Target, small ribosomal subunit protein bS6 from Bacillota: MKYEMLYLIDSSIAEDAREALIAKFEGLVASLGGKVLSTDKWGVKKLAYPIDYKSDAFYVLMTFEADGSSIKELDRVCGITDGVLRRMITKAN

Starting minibinder: GEEEEEEDEEDEARMNYFRNRFEEFKKLFEANKDSGEKIDEIMAKLQKLMDAYEKFMEAKKAKQ

Here is the predicted structure of the unmutated complex.
């Protein structure tokens, strides 16, 4: 099944720490038996209202294939990872 | 049993809502990529959608 994860990274962290976070989630998908199809960095965007006192965030869209049973664990890990302000995982068309 | 099945159907409907709204926003991004003002409006709605997703996932976790 094809999925998309949109997640917001704290824009104040260093670029190499941001790249490590992106690689972490790609590796997590692979470790759960999935396959990353693409990672699209949208870049820094202003937030319409603050999240954790932050006024902007770095948006990343990861598109991947995984079994539906893996989504709960991916969502859980993403939701507790420092530096990730928000995430949303949806089925892709 | 029955309560769990009804909750699974409601959860599926909510996940479909997030899917459909996100697909709509992606199409709007492509259609309006030349307008910063329109992009700002779309991004604001997307942020609200992601907040709703967060609350939904927290509500699911609290039921466990």
């Amino acid at each position: 099944m094809k999925y998309e994860m949109l997640y917001l990274i704290d824009s104040s962290i260093a670029e190499d720490a941001r790249e490590a976070l992106i690689a972490k989630f790609e590796g997590l998908v692979a470790s759960l038996g999935g396959k990353v199809l693409s990672t699209d960095k949208w870049g820094v965007k202003k937030l319409a209202y603050p999240i954790d006192y932050k006024s902007d965030a770095f948006y990343v869209l990861m598109t991947f294939e995984a079994d539906g049973s893996s989504i709960k664990e991916l969502d859980r890990v993403c939701g507790i990872t420092d530096g990730v302000l928000r995430r949303m995982i949806t089925k892709a068309n | 049993g029955e309560e769990e099945e009804e909750e699974d159907e409601e959860d599926e409907a909510r996940m479909n809502y997030f899917r459909n709204r996100f697909e709509e926003f992606k199409k709007l991004f492509e259609a309006n990529k030349d307008s910063g003002e329109k992009i700002d409006e779309i991004m604001a709605k997307l942020q609200k959608l992601m907040d709703a997703y967060e609350k939904f996932m927290e509500a699911k976790k609290a039921k466990q």

All structures and outcomes here were predicted by computation, and none was measured in an experiment.

## Mutant 1: Arg19 and Asp51

The binder substitutions were Arg19 to Phe in helix 1 and Asp51 to Glu in helix 2. Arg19 had contacted target Lys91 and Asn93, and Asp51 target Tyr49 and Arg86. No change was expected, so the starting design remained the current lead. Phe19 lay along target Lys91 to Asn93, perhaps offsetting the salt bridge to Arg86 that Glu51 lacked.

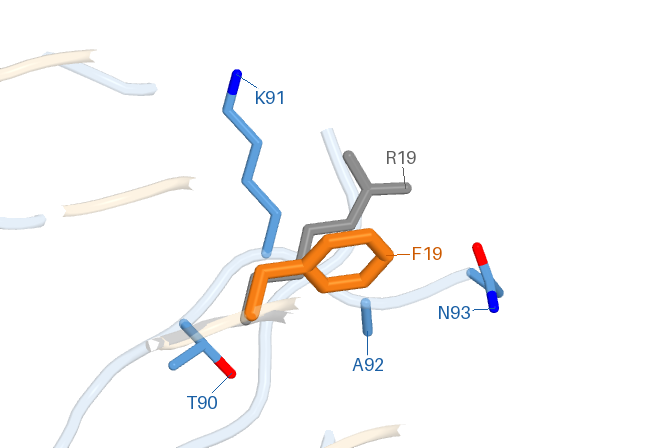
Arg19 to Phe beside target Lys91, Ala92 and Asn93, with the old side chain gray, the new one orange and target residues blue. Throughout, dashed lines are the polar contacts of just the one model drawn; the description keeps to bonds found in a majority of the models.

## Mutant 2: Leu46 and Glu54

In helix 2, Leu46 to Val shortened a side chain resting on target Leu6 and Trp42, and Glu54 to Trp replaced a salt-bridge partner of target Arg87. The pair was expected to be neutral. Val46 hardly reached the target, but Trp54 leaned on target Arg86, possibly compensating.

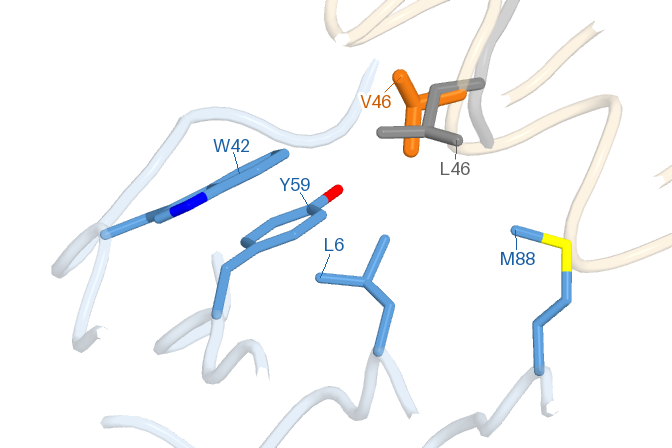
Leu46 to Val near target Leu6, Trp42 and Tyr59.

## Mutant 3: Met50 and Asp51

Helix 2 received Met50 to Ile and Asp51 to His. Met50 had nestled among target Leu6, Leu8, Arg86, Arg87 and Met88, while Asp51 bonded to target Tyr49 and Arg86. This was expected to hurt. The shorter, branched Ile50 missed Leu8 and Arg87, and His51 lost the hydrogen bond and salt bridge; either substitution could have been responsible.

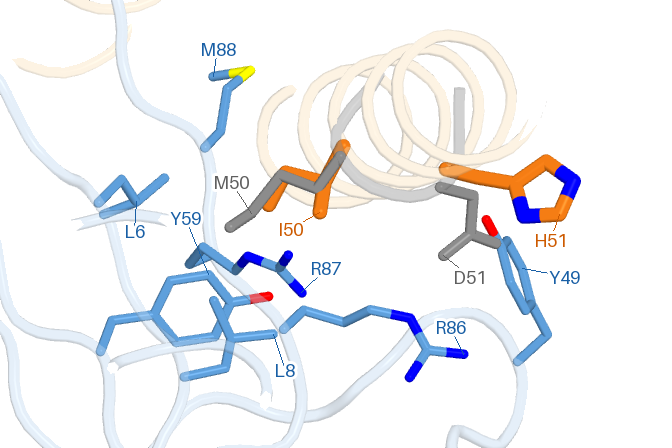
Met50 to Ile and Asp51 to His among target Leu6, Leu8, Tyr49 and Arg86.

## Mutant 4: Glu30 and Lys61

Glu30 to Tyr in helix 1 and Lys61 to Arg in helix 2 replaced residues without lasting target contacts. Together they were expected to help, and this mutant became the current lead. Tyr30 lay against target Trp42 and hydrogen-bonded to it and to target Asp40. Arg61 formed a salt bridge with target Asp75, though near the target's positive Arg87. The gain probably came from extending the interface.

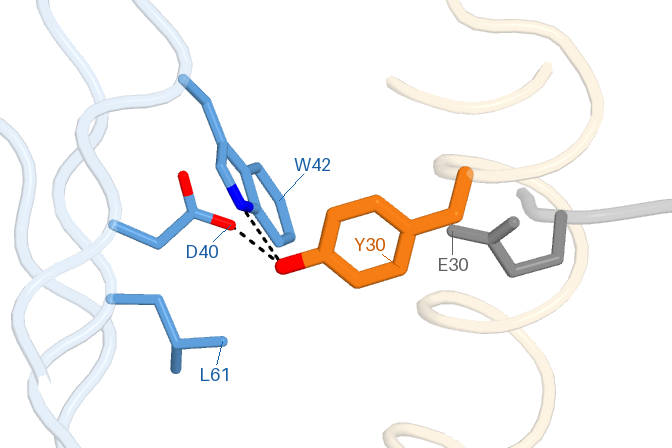
Glu30 to Tyr beside target Asp40 and Trp42.

## Mutant 5: Leu46 and Arg61

Leu46 to Ile was combined with the reversion Arg61 to Lys. Leu46 had touched target Leu6 and Trp42, and Arg61 had paired with target Asp75. Little difference from the current lead was expected. Ile46 kept only Trp42 and Lys61 lost the salt bridge, which therefore seemed dispensable, although binder Tyr53 regained a hydrogen bond to Asp75.

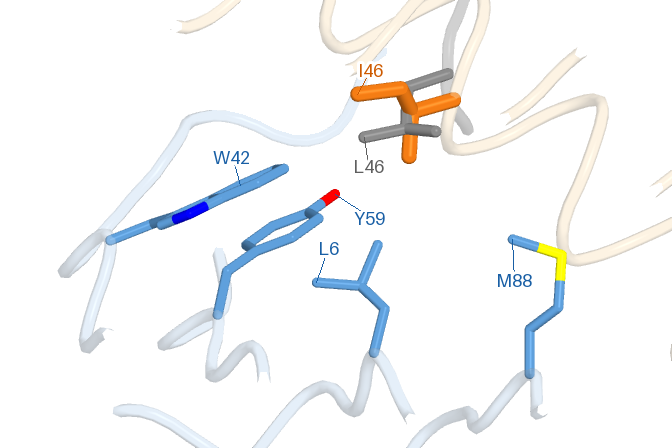
Leu46 to Ile near target Leu6 and Trp42.

## Mutant 6: Phe22 and Asp51

This mutant carried Phe22 to His and Asp51 to Gly. From helix 1, Phe22 had packed against target Glu4, Leu6, Trp42, Leu61 and Met88, whereas Asp51 now only grazed target Tyr49 and Arg86. The substitutions were expected to hurt badly. The binder sat differently, with His22 on target Lys91 and Gly51 out of contact. Polar histidine probably suited the hydrophobic patch poorly, and glycine may have weakened helix 2.

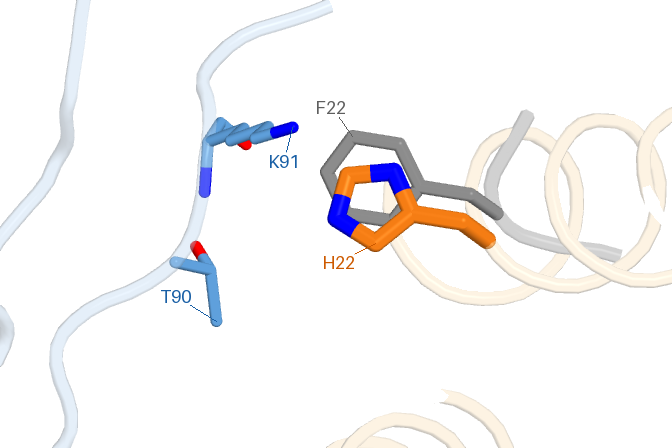
Phe22 to His near target Thr90 and Lys91, with the old binder overlaid on the new pose.

## Mutant 7: Arg19 and Tyr53

Arg19 to Glu came with Tyr53 to Ile. Arg19 had contacted target Lys91 and Asn93; Tyr53, in helix 2, had covered target Met88 and hydrogen-bonded to the target's Ile89 backbone. The combination was expected to hurt. Glu19 bonded to the Lys91 backbone, while Ile53 kept only Met88. Losing the ring or reversing the charge might have been the cost.

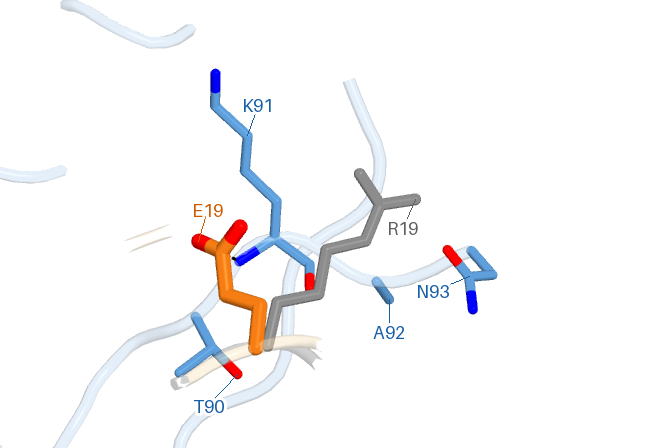
Arg19 to Glu beside target Thr90, Lys91 and Asn93.

## Mutant 8: Gln47 and Lys48

Gln47 to Asn and Lys48 to Arg lay in helix 2. Gln47 had gripped the target's Leu47 to Tyr49 loop, which Lys48 merely brushed. They were expected neither to help nor to hurt. Arg48 stayed peripheral, and Asn47 still bonded to the target's Ala48 backbone, so a shorter amide apparently sufficed.

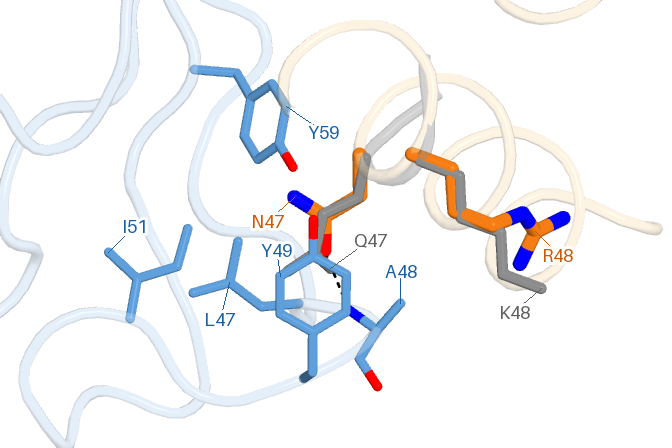
Gln47 to Asn and Lys48 to Arg at target Leu47, Ala48 and Tyr49.

## Mutant 9: Tyr30 and Arg61

Tyr30 to Asn replaced the partner of target Asp40 and Trp42, and Arg61 to Tyr that of target Asp75. These were expected to hurt. Tyr61 rested on target Lys72, Asn30 made no stable contact, and binder Phe29 and Met43 also left Trp42. Since mutant 5 had tolerated losing the salt bridge, uncovering Trp42 seemed the likelier cause.

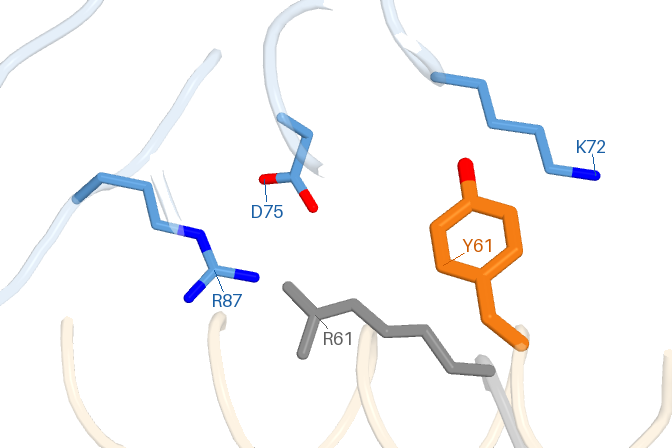
Arg61 to Tyr near target Lys72, Asp75 and Arg87.

## Mutant 10: Phe18 and Tyr53

Phe18 to Ser, in helix 1, accompanied Tyr53 to Trp. Phe18 had skimmed target Thr90, and Tyr53 had engaged target Met88 and Ile89. The expected effect was neutral. Ser18 scarcely met the target, and Trp53 covered Met88 without the Ile89 hydrogen bond, suggesting that an aromatic ring mattered more than that bond.

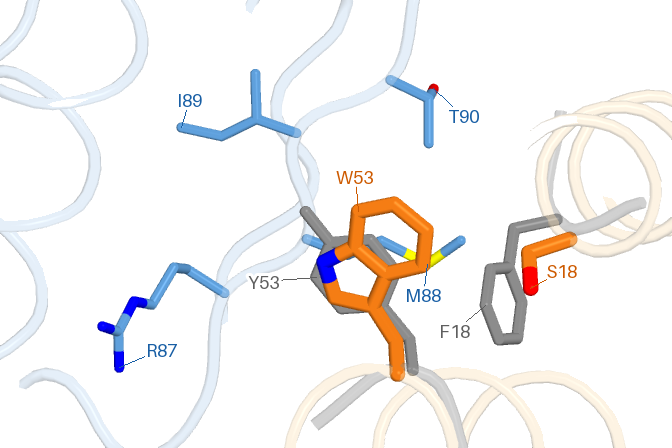
Tyr53 to Trp and Phe18 to Ser around target Met88, Ile89 and Thr90.

## Mutant 11: Tyr53 and Gln64

Tyr53 to Arg altered the same Met88 and Ile89 contact, while Gln64 to Val replaced the binder's last residue, which had hydrogen-bonded to target Lys72. The pair was expected to hurt. Arg53 kept both contacts, but Val64 disengaged and binder Arg61 lost target Asp75. The missing ring or the loosened C-terminus could have explained this.

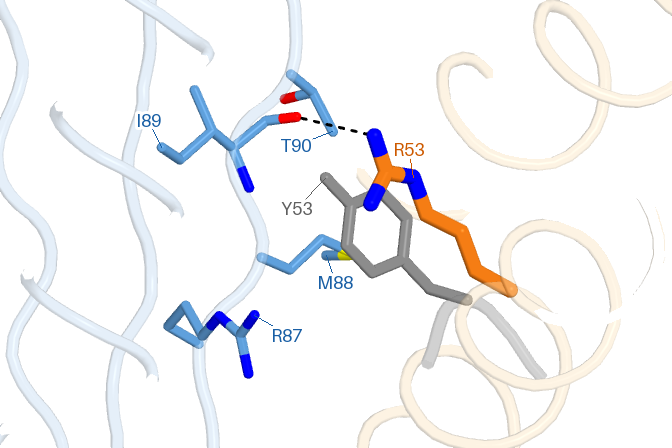
Tyr53 to Arg beside target Arg87, Met88 and Ile89.

## Mutant 12: Met43 and Lys48

Helix 2 took Met43 to Glu and Lys48 to Ile. Met43 had lain against target Trp42, Lys45 and Tyr59, with Lys48 at the fringe of target Tyr49. The changes were expected to hurt. Ile48 packed against Tyr49, and Glu43 paired with Lys45 but left Trp42 and Tyr59. A salt bridge was probably a poor exchange for hydrophobic packing.

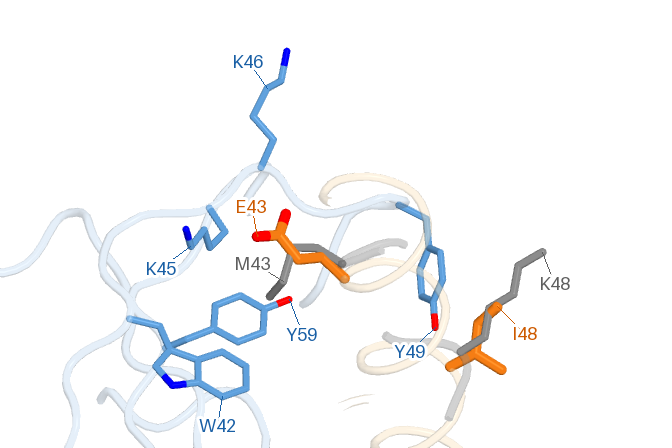
Met43 to Glu and Lys48 to Ile among target Trp42, Lys45, Tyr49 and Tyr59.

## Mutant 13: Tyr30 and Met50

Tyr30 to Lys changed the contact with target Asp40 and Trp42, and Met50 to Gln the packing around target Leu6, Leu8 and Met88. Together they were expected to hurt severely. Lys30 found no partner, and Gln50 bonded to the Leu6 backbone but packed only against Met88. Stripping nonpolar contact from both sites likely explained the large effect.

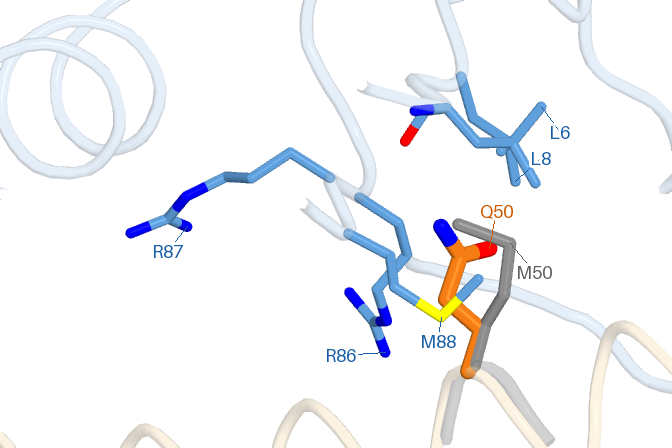
Met50 to Gln among target Leu6, Leu8 and Met88.

## Mutant 14: Phe29 and Asp51

Phe29 to Asp, in helix 1, was paired with Asp51 to Glu. Phe29 had rested on target Trp42 and Lys45; Asp51 had lightly touched target Tyr49 and Arg86. This was expected to hurt. Glu51 bonded to Tyr49, but Asp29 lost contact and binder Tyr30 lost its bond to target Asp40. With Glu51 tolerated in mutant 1, the missing ring was the likelier cause.

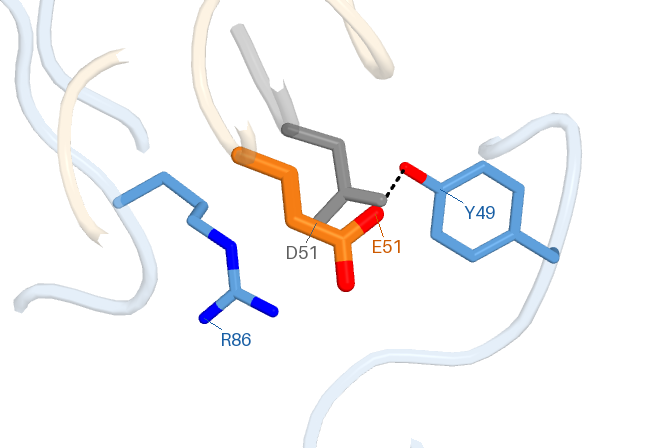
Asp51 to Glu near target Tyr49 and Arg86.

## Mutant 15: Phe29 and Gln47

Phe29 to Leu replaced the ring on target Trp42 and Lys45, and Gln47 to Glu the amide bonded to the target's Ala48 and Tyr49 backbone. The combination was expected to hurt. Leu29 kept only Trp42, Glu47 lost Tyr49, and binder Tyr30 lost its contacts. The ring may have supported Tyr30, and glutamate's inability to donate hydrogen bonds may also have mattered.

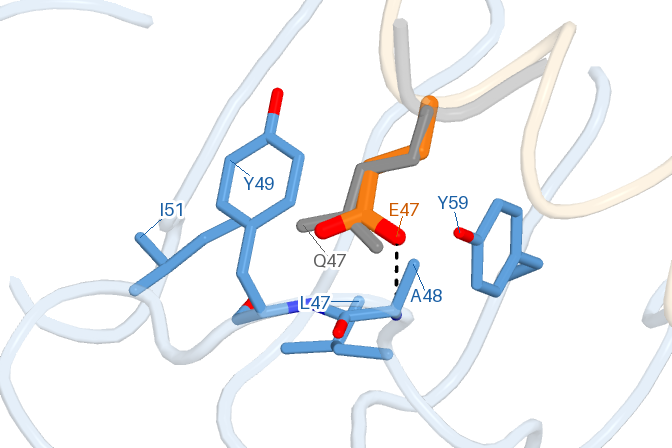
Gln47 to Glu at target Leu47, Ala48 and Tyr49.

## Mutant 16: Glu23 and Phe29

Helix 1 received Glu23 to Gln and Phe29 to Tyr. Glu23 had sat near the target's similarly charged Glu4, and Phe29 on target Trp42 and Lys45. Expected to help, the pair was carried into the current lead. Gln23 hydrogen-bonded to Glu4, while Tyr29 preserved the ring's contacts. Relief of charge repulsion was a plausible reason, though neither substitution was tried alone.

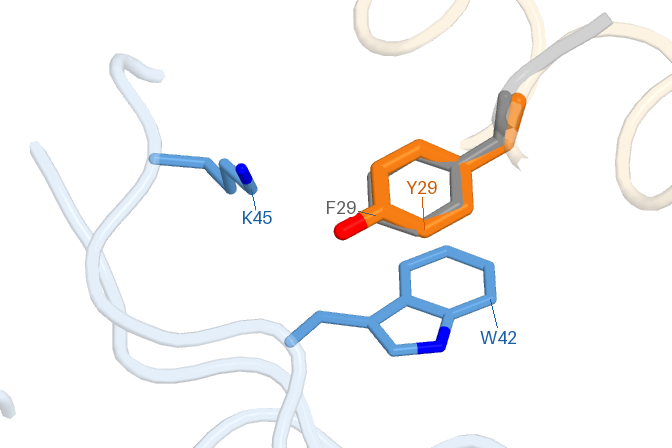
Phe29 to Tyr beside target Trp42 and Lys45.

## Mutant 17: Gly1 and Glu9

Gly1 to Ser at the binder's N-terminus and Glu9 to Ala in helix 1 involved no persistent target contacts. No difference was expected, and neither was kept. The new residues also stayed off the interface, which probably explained the result.

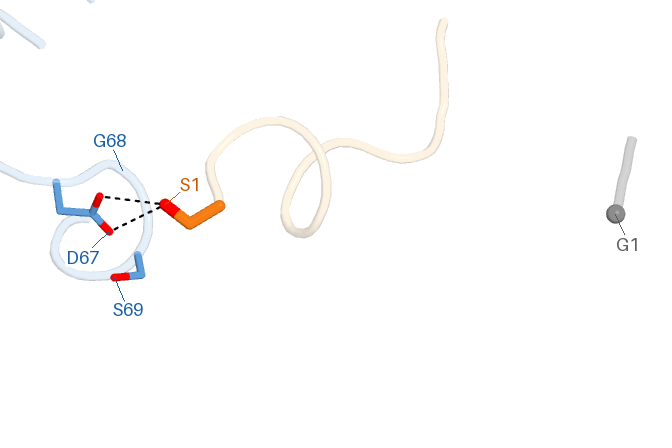
Gly1 to Ser with target Asp67, Gly68 and Ser69, the old binder overlaid on the new pose.

## Overall best design

Mutant 16 was the best, and was predicted to improve on the start with a confidently modelled interface. It carried Glu23 to Gln, Phe29 to Tyr, Glu30 to Tyr and Lys61 to Arg.

Final sequence: GEEEEEEDEEDEARMNYFRNRFQEFKKLYYANKDSGEKIDEIMAKLQKLMDAYEKFMEAKRAKQ

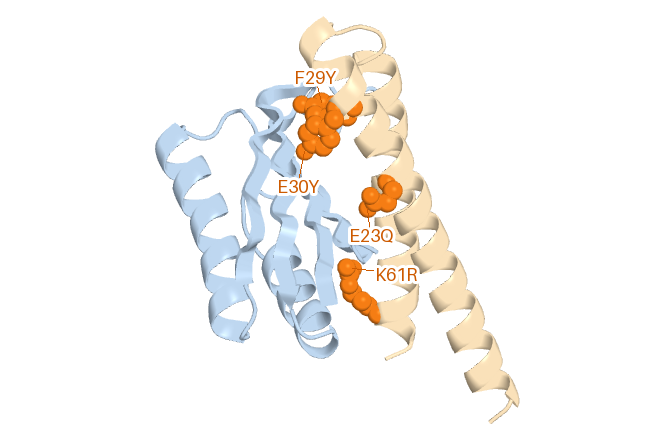
The final complex, with the target pale blue, the binder pale orange and substituted side chains as orange spheres.

## What the predictions favored

Because substitutions came in pairs, these preferences were inferred. The predictions favored a hydrophobic center, with binder Phe22 and Met50 over target Leu6 and Met88. Around target Trp42, they favored aromatic rings at binder positions 29 and 30, plus Met43. Binder position 53 suited Tyr or Trp against target Met88, and neutral amides suited position 23, near target Glu4, and position 47, along the target's loop backbone. Binder position 46 tolerated Val or Ile, and 61 either Arg or Lys.

The changes to avoid were polar replacements at binder positions 22, 43 and 50, loss of the rings at 29, 30 or 53, and acids at 23 or 47. Mutants that gained a hydrogen bond or salt bridge while giving up packing at 43 or 50 were still predicted to fare worse.